User: The target is the PIN domain from Moraxella equi.

Target sequence: MMASYLLDTHTLLWWWVCPSSLSANARAQIANKDNQIFISLINLWELGIKYQKGKLPIAQKAVEWFEILAKEDGFVILSTKLIHARTASSYQQAHSDPFDRMLVAQAECERLILSRPYQTLLTKQKTILVQCKL

Starting antibody Fv, numbered sequentially along its heavy (H:) and light (L:) chains: VH: QVQLVQSGAEVKKPGASVKVSCKASGYTFTDYDMHWVRQAPGQGLEWMGYISGYFGDTEYNQKFKDRVTMTRDTSTSTVYMELSSLRSEDTAVYYCARVDHESFGIYYWGQGTLVTVSS VL: DVVMTQSPLSLPVTLGQPASISCRSSQSLEELRPYTFLHWFQQRPGQSPRRLIYKISNRDSGVPDRFSGSGSGTDFTLKISRVEAEDVGVYYCSQSSLFSETFGGGTKVEIK

Structure prediction before any mutation:
């Protein structure tokens, strides 16, 4: 049975940088060609705002090459729709990260399985980038 | 048609600096990285680094990191590579080269610029 | 740090005969991230390099079909099915990523 995933930004970044740092299940699901993998313009925006500030070369490349990298992986770039924004604005839970709210709304509206991130992004991200570059 | 036109040959003394230019045309300059590759006489190709057209960020081969500076001028679609503290072993043809997006690799090459370092 | 090792360094061939050039990477390219791909270049005497093959086996526009690429993991091959006089030159493999390009040491093809 084919599954349709929407990647959160952390999962997408690690898939492009160092997939060995993702769980074995996450790697298997993203690599499975029977699954449809969606990514979002919200991922692009979050990469540009949160991750590029850390001067991580991969975040700059991901912003610059987003569509090309998506094509190489066979990922579908999800359009942003009015219903996504309305749904994101309606959530009552106090979690304030607007990128997460939009991604959850897109996954809900489009009936996609939102990938779960592994923990502690900035510290692990820098450590993993050094390992993968070397 | 993508074209990369480099500045002319240079003769330098040891300890000097050289600045080679590469003028790009036929594409949106800021959409692509520009790489520099050198080739000493009778030797292979040696990657020196790149500069991002969009952000202007650089990555340098560790061998050259302390001596190379790459810059760009988006208003003239020109990239510059400056190599300082020249030695005789820096005698080489220096190429600018642009990636294509489909391959993630170099496809277009400039004509090369011979830099000769001699006393 | 990915090292690209070519063999042979010099390849004298008889006109009309096949030629085969090997390239080995120090790490499996399929497992590297960010994405890393293998390419082949030709440099004729006195000219800038010219790409022949990208992503292991795709011929660039205008490249004759006597050139073919294959391989996976750490081992890659460029073949010329029937060498012609114009094929004289040095052939380089390379690996490219978003952040770098690393060339092999080159293989000089010359006619016996």
């Amino acid at each position: 049975m084919m599954a349709s995933y929407l990647l959160d930004t952390h999962t997408l970044l690690w898939w492009w940088v160092c997939p060995s740092s993702l769980s074995a299940n996450a790697r298997a699901q993203i690599a499975n060609k029977d699954n449809q993998i969606f990514i979002s313009l919200i991922n692009l925006w979050e990469l540009g705002i949160k991750y590029q500030k850390g001067k991580l070369p991969i975040a700059q490349k991901a912003v610059e090459w987003f569509e090309i990298l998506a094509k190489e992986d066979g990922f579908v770039i999800l359009s942003t729709k009015l219903i996504h924004a309305r749904t994101a604005s309606s959530y009552q839970q106090a979690h304030s990260d607007p990128f997460d709210r939009m991604l959850v709304a897109q996954a809900e509206c489009e009936r996609l399985i939102l990938s779960r991130p592994y923990q502690t992004l900035l510290t692990k991200q820098k450590t993993i980038l050094v390992q993968c570059k070397l | 048609q993508v074209q990369l036109v480099q500045s002319g040959a240079e003769v330098k003394k040891p300890g000097a600096s050289v600045k080679v230019s590469c003028k790009a045309s036929g594409y949106t300059f800021t959409d692509y990285d520009m790489h520099w590759v050198r080739q000493a006489p009778g030797q292979g190709l040696e990657w020196m680094g790149y500069i991002s057209g969009y952000f202007g960020d650089t990555e340098y081969n560790q061998k050259f990191k302390d001596r190379v500076t790459m810059t760009r001028d988006t208003s003239t679609s020109t990239v510059y590579m400056e190599l300082s503290s020249l030695r005789s072993e820096d005698t080489a043809v220096y190429y600018c080269a642009r990636v294509d997006h489909e391959s993630f690799g170099i496809y277009y090459w400039g004509q090369g610029t011979l830099v000769t370092v001699s006393s | 740090d990915v090292v690209m090792t070519q063999s042979p360094l010099s390849l004298p061939v008889t006109l009309g005969q096949p030629a085969s050039i090997s390239c080995r990477s120090s790490q499996s390219l399929e497992e590297l991230r960010p994405y890393t791909f293998l390419h082949w270049f030709q440099q004729r005497p006195g000219q800038s390099p010219r790409r022949l093959i990208y992503k292991i086996s795709n011929r660039d526009s205008g490249v004759p079909d006597r050139f073919s690429g294959s391989g996976s993991g750490t081992d890659f091959t460029l073949k010329i099915s029937r060498v012609e006089a114009e094929d004289v030159g040095v052939y380089y493999c390379s690996q490219s990523s978003l952040f770098s390009e690393t060339f092999g040491g080159g293989t000089k093809v010359e006619i016996k």

Reply: All structures and binding outcomes here are computational estimates, and none has been measured.

User: What does H:Asp31→Asn do?

Reply: The calculation disfavors it. This CDR-H1 aspartate has no stable contact with the target, and the variant cannot be placed reliably, so the contacts do not explain why removing the charge hurts.

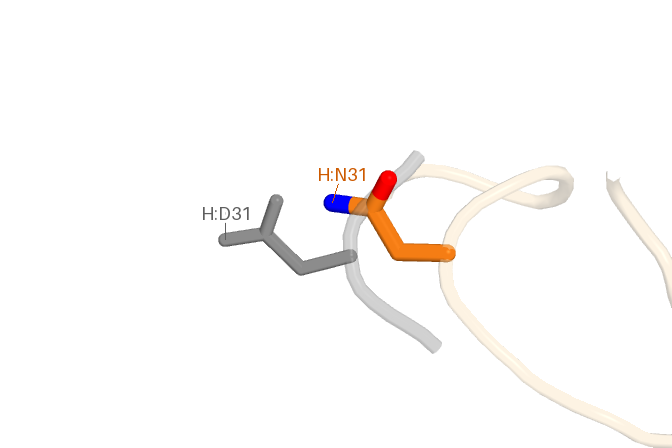
H:Asp31→Asn, with the old side chain gray and the new one orange; target residues, blue in close-ups, are too distant to appear here. Here and below, any dashes link polar atoms that lie close in one sampled model; the text goes by what most predictions agree on, which may be fewer bonds.

User: What about H:Ser52→Asp with L:Arg33→Ser?

Reply: This pair is strongly disfavored. In the starting design, H:Ser52 in CDR-H2 hydrogen-bonds to target Glu64, and L:Arg33 in CDR-L1 rests against target Pro19. An aspartate might repel Glu64, but the variant has no dependable pose, and either change could be responsible.

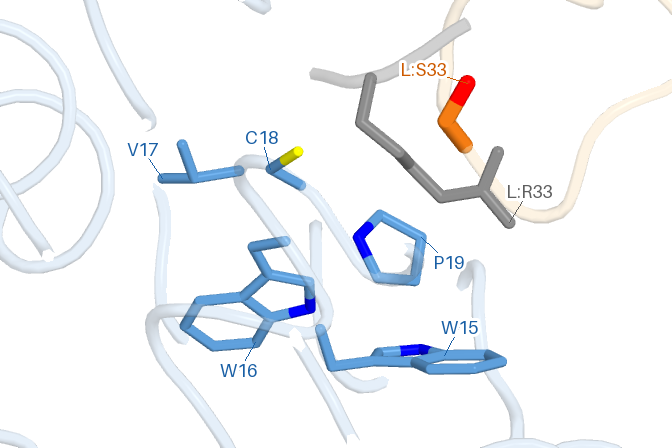
L:Arg33→Ser overlaid on the earlier pose, beside target Trp15 through Pro19.

User: And H:His101→Tyr with H:Phe104→Leu, in CDR-H3?

Reply: The variant is disfavored, so the starting design remains the current lead. Both original rings lie against target Trp65 and Ile68, and H:Phe104 also reaches Leu69 and Glu72. Reshaping them may spoil the fit to this largely hydrophobic patch, though no reliable structure shows how.

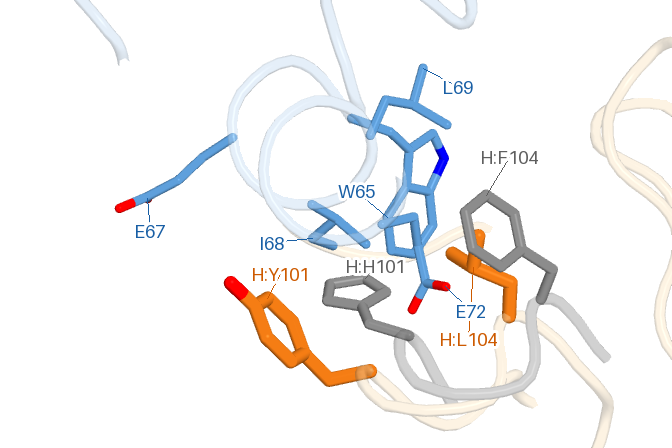
H:His101→Tyr and H:Phe104→Leu near target Trp65, Ile68, Leu69 and Glu72.

User: How does H:Gly53→Phe fare?

Reply: It is favored and becomes the current lead. Glycine makes no lasting contact, whereas the new CDR-H2 ring sits against target Glu64 and Trp65. The backbones of H:Tyr54 and H:Phe55 also gain hydrogen bonds to Glu64. These gains apparently outweigh the packing lost between L:Arg33 and target Pro19, and between L:Leu98 and target Lys61 and Leu69.

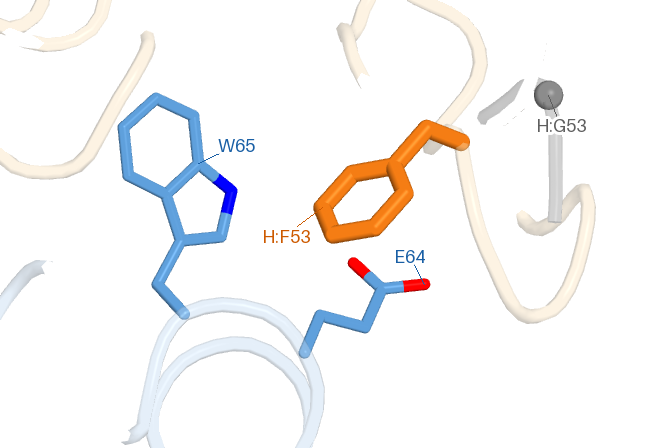
H:Gly53→Phe beside target Glu64 and Trp65.

User: What happens with H:Tyr54→Arg and H:Phe104→Val?

Reply: The calculation disfavors them. H:Arg54 still touches target Glu64 but lacks the backbone hydrogen bond, and the small valine reaches only target Trp65. L:Tyr35 also trades its hydrogen bond to target Asp73 for one to target Lys33. Any of these losses could contribute.

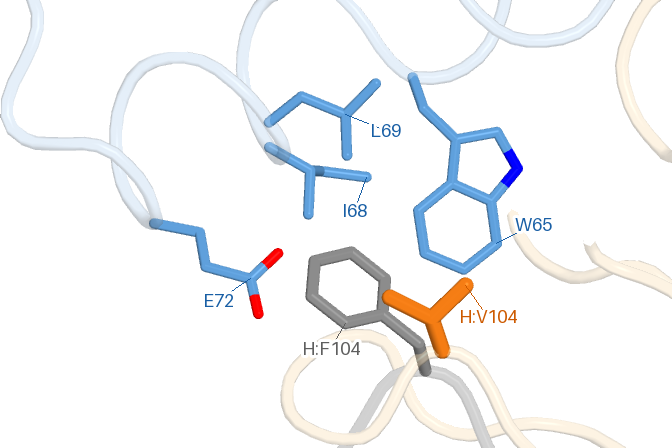
H:Phe104→Val with target Trp65, Ile68, Leu69 and Glu72.

User: How about H:Asp33→Leu with H:Phe104→Leu?

Reply: That variant is heavily disfavored and has no trustworthy pose. H:Asp33 in CDR-H1 forms a salt bridge with target Lys61, which leucine cannot do. The bridge may be worth more than relief from the like charge of nearby target Glu64, although the aspartate does not change alone.

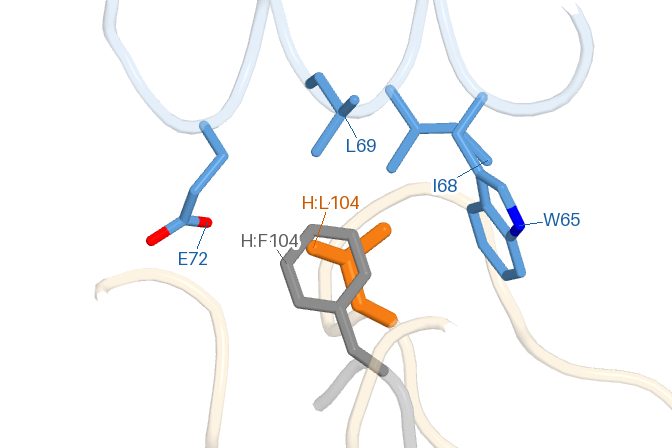
H:Phe104→Leu facing target Trp65, Ile68, Leu69 and Glu72.

User: And H:Tyr54→Phe with H:Phe104→Leu?

Reply: The calculation has no clear preference, so the current lead stays. H:Phe54 keeps both the packing and the backbone hydrogen bond with target Glu64, neither of which needs a hydroxyl. H:Leu104 retains only target Trp65. Its tolerance here suggests that H:Asp33→Leu drives the previous result.

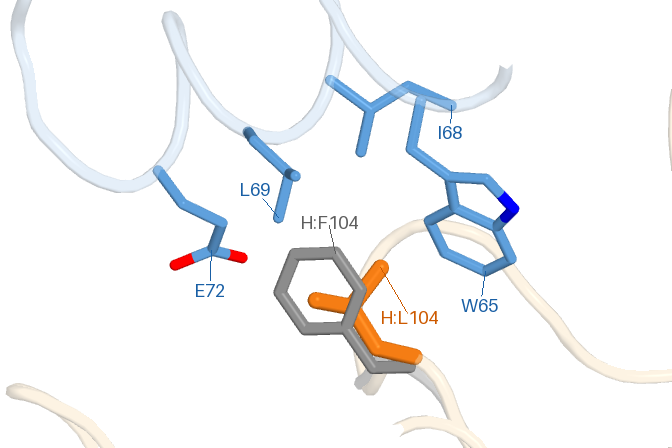
H:Phe104→Leu alongside target Trp65, Ile68, Leu69 and Glu72.

User: What comes of H:Ser52→Phe with H:Val99→Ile?

Reply: They are disfavored by a wide margin. Phenylalanine cannot supply the serine's hydrogen bond to target Glu64, and isoleucine adds bulk where H:Val99 meets target Trp65. Crowding is plausible, but the variant's placement is too uncertain to confirm it.

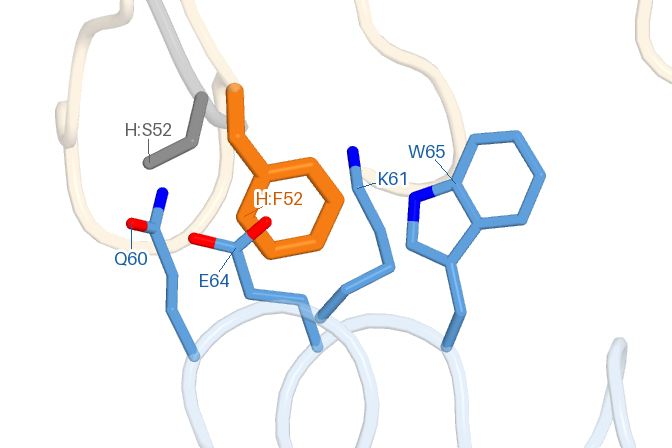
H:Ser52→Phe among target Gln60, Lys61, Glu64 and Trp65.

User: What does L:Leu98→Phe do in CDR-L3?

Reply: It is neither favored nor disfavored, and is not kept. Leucine only grazes target Val17, and the larger ring finds no steady partner. The hydrogen bond from L:Tyr35 to target Asp73 disappears without evident cost.

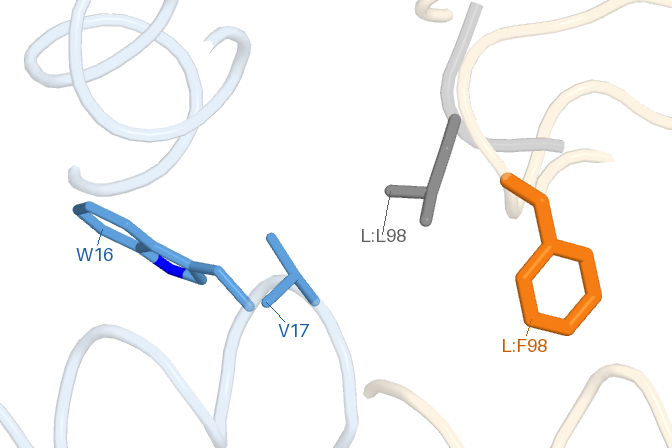
L:Leu98→Phe near target Trp16 and Val17.

User: What about L:Arg33→Lys with L:Pro34→Ile?

Reply: The calculation favors this variant, making it the current lead. Proline only brushes the target, while isoleucine packs against target Trp15 and Pro19, a nonpolar surface suited to its branched side chain. L:Lys33 has no stable contact, and L:Leu98 regains target Lys61. The added packing may explain the gain, but neither change is isolated.

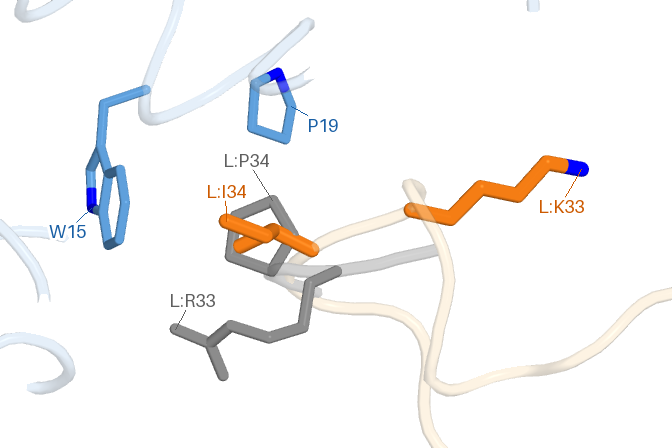
L:Arg33→Lys and L:Pro34→Ile near target Trp15 and Pro19, with the old binder overlaid on the new pose.

User: And the reversal L:Lys33→Arg alone?

Reply: It comes out about level, so lysine stays. Neither side chain engages the target steadily. That points to L:Ile34 as the useful half of the preceding pair.

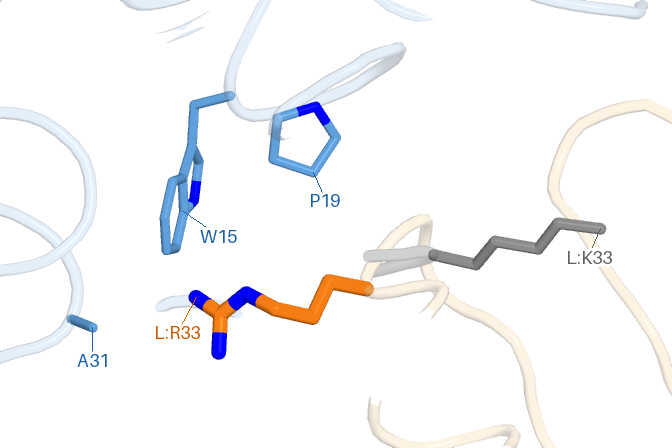
L:Lys33→Arg near target Trp15, Pro19 and Ala31, with the old binder overlaid on the new pose.

User: How do H:Asp33→His and L:Phe99→Ala fare?

Reply: They are strongly disfavored. Histidine touches target Glu64 and Trp65 and hydrogen-bonds to the latter, but gives up the salt bridge to Lys61. Alanine still meets that lysine, with a much smaller side chain. H:Phe55 loses its backbone bond to target Glu64. New contacts, including a bridge from H:Glu59 to target Lys61, apparently cannot compensate.

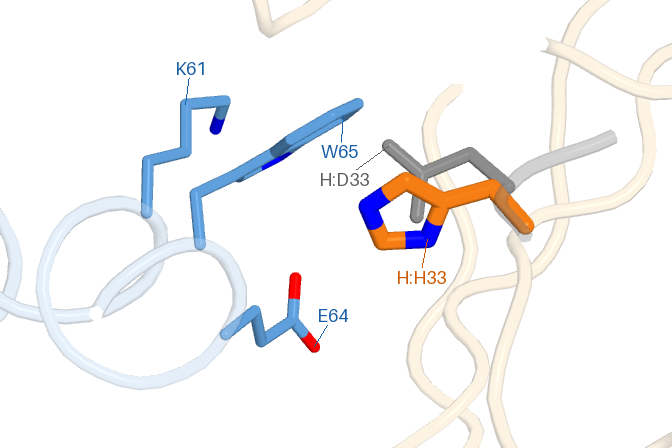
H:Asp33→His with target Lys61, Glu64 and Trp65.

User: What about H:Asp33→Leu with H:Phe55→Glu?

Reply: The calculation disfavors this sharply and finds no reliable pose. Leucine removes the charge that pairs with target Lys61. Glutamate replaces a ring lying against target Tyr51, Gln52, Val63 and Glu64, potentially putting one acid beside another. Both changes could hurt.

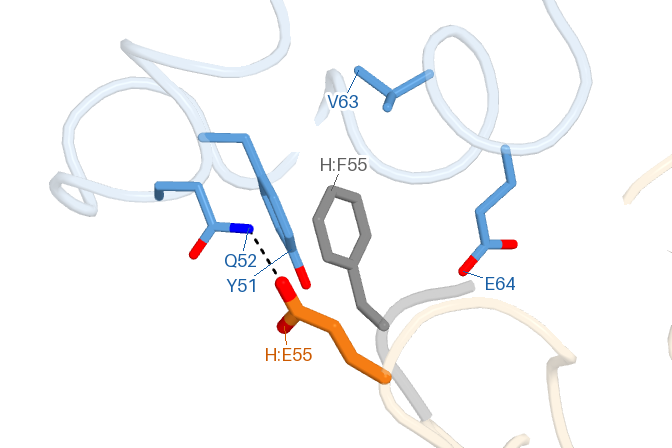
H:Phe55→Glu beside target Tyr51, Gln52, Val63 and Glu64.

User: And L:Leu32→Ser with L:Phe37→His?

Reply: This variant is disfavored. Unlike leucine, the serine engages the target, hydrogen-bonding to the backbone of Trp16 and Val17, while histidine loses a faint contact with target Glu72. The pose shifts: L:Lys33 gains target Trp16 and Leu69, but H:Phe104 leaves target Ile68 and Glu72, and L:Tyr35 loses a hydrogen bond to Trp16. The new CDR-L1 contacts seem to come at the expense of the existing fit.

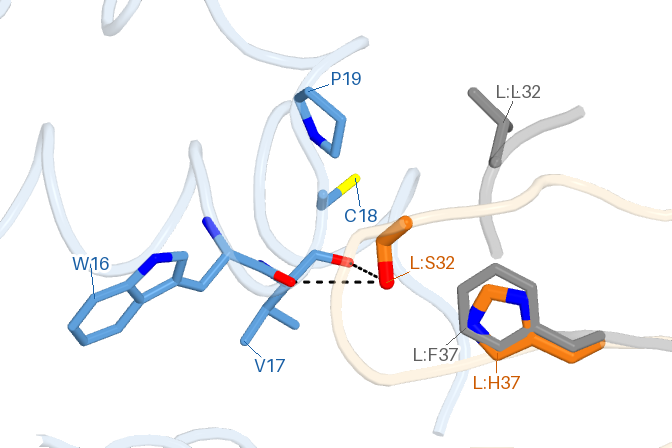
L:Leu32→Ser and L:Phe37→His with target Trp16 through Pro19, the old binder overlaid on the new pose.

User: What happens with H:Asp57→Thr and L:Ile34→Pro?

Reply: The pair is favored, and both changes enter the current lead. Threonine preserves the hydrogen bond to target Tyr51 and adds packing against Gln60. The restored proline gives up target Trp15 and Pro19, and L:Tyr35 loses its hydrogen bond to target Trp16. Since isoleucine appears helpful earlier, the neutral, methyl-bearing threonine is the likelier source of the gain, though it is never tested alone.

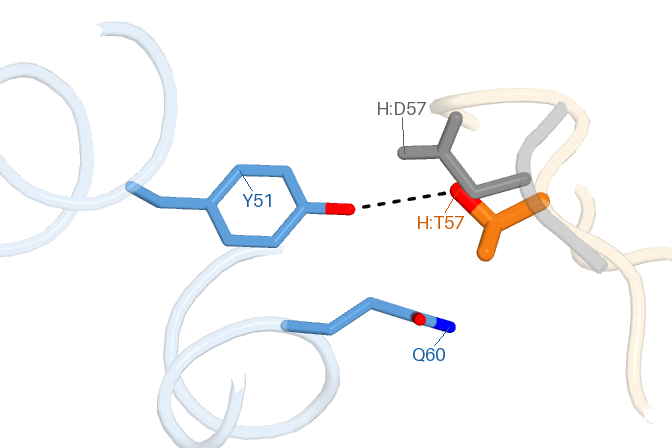
H:Asp57→Thr beside target Tyr51 and Gln60.

User: How about H:Phe53→Thr with H:Glu102→Asp?

Reply: The calculation strongly disfavors it. H:Thr53 loses the ring's contact with target Glu64, and H:Tyr54 loses both its packing and its backbone bond there. A hydrogen bond to target Gln60 passes from H:Tyr50 to H:Thr57. Either acid at H:102 only skims the target, so disruption around Glu64 is the more plausible cause.

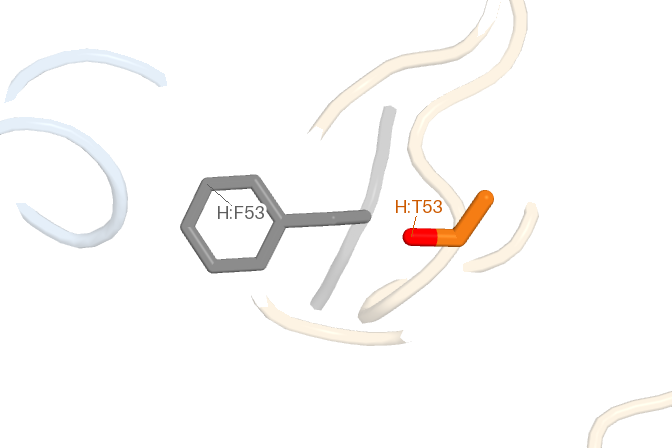
H:Phe53→Thr, with the old binder overlaid on the new pose and no target residue near enough to draw.

User: Which design is best overall?

Reply: The calculation strongly favors the design carrying H:Gly53→Phe, H:Asp57→Thr and L:Arg33→Lys over the start, with moderate confidence in its predicted interface.

Final sequence: VH: QVQLVQSGAEVKKPGASVKVSCKASGYTFTDYDMHWVRQAPGQGLEWMGYISFYFGTTEYNQKFKDRVTMTRDTSTSTVYMELSSLRSEDTAVYYCARVDHESFGIYYWGQGTLVTVSS VL: DVVMTQSPLSLPVTLGQPASISCRSSQSLEELKPYTFLHWFQQRPGQSPRRLIYKISNRDSGVPDRFSGSGSGTDFTLKISRVEAEDVGVYYCSQSSLFSETFGGGTKVEIK

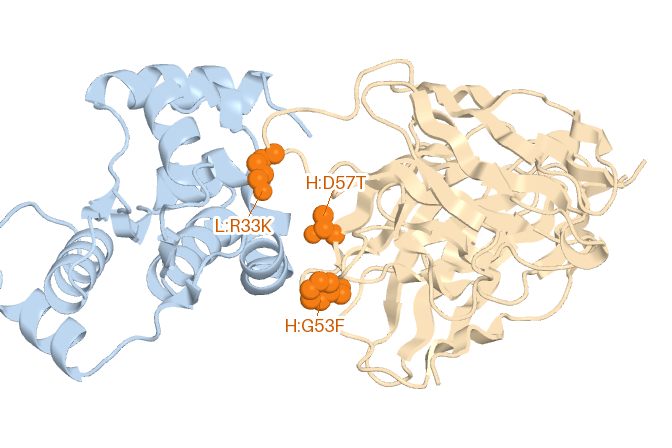
The final complex, with the target pale blue, the binder pale orange and side chains that differ from the start as orange spheres.

User: What does this target want from a binder?

Reply: The predictions favor a close fit around target Lys61, Glu64 and Trp65. That means an acid at H:33 for the lysine, a small hydrogen-bond donor at H:52, and aromatic residues at H:53 through H:55, with the backbones of H:54 and H:55 bonding to Glu64. Threonine at H:57 appears to suit target Tyr51 and Gln60.

H:Val99, H:His101 and H:Phe104 cover the hydrophobic patch around target Trp65, although leucine at H:104 is tolerated alongside H:Phe54. In the light chain, L:Tyr35 lies between target Trp16 and Asp73, L:Lys55 pairs with target Glu72, and the nonpolar L:Leu98 and L:Phe99 rest against target Lys61.

The predictions disfavor variants that remove the H:33 acid, put bulk or negative charge at H:52, replace the rings at H:53 through H:55 with polar or charged residues, or gain CDR-L1 contacts at the expense of CDR-H3. These cautions all come from paired changes, so each position's share remains an inference.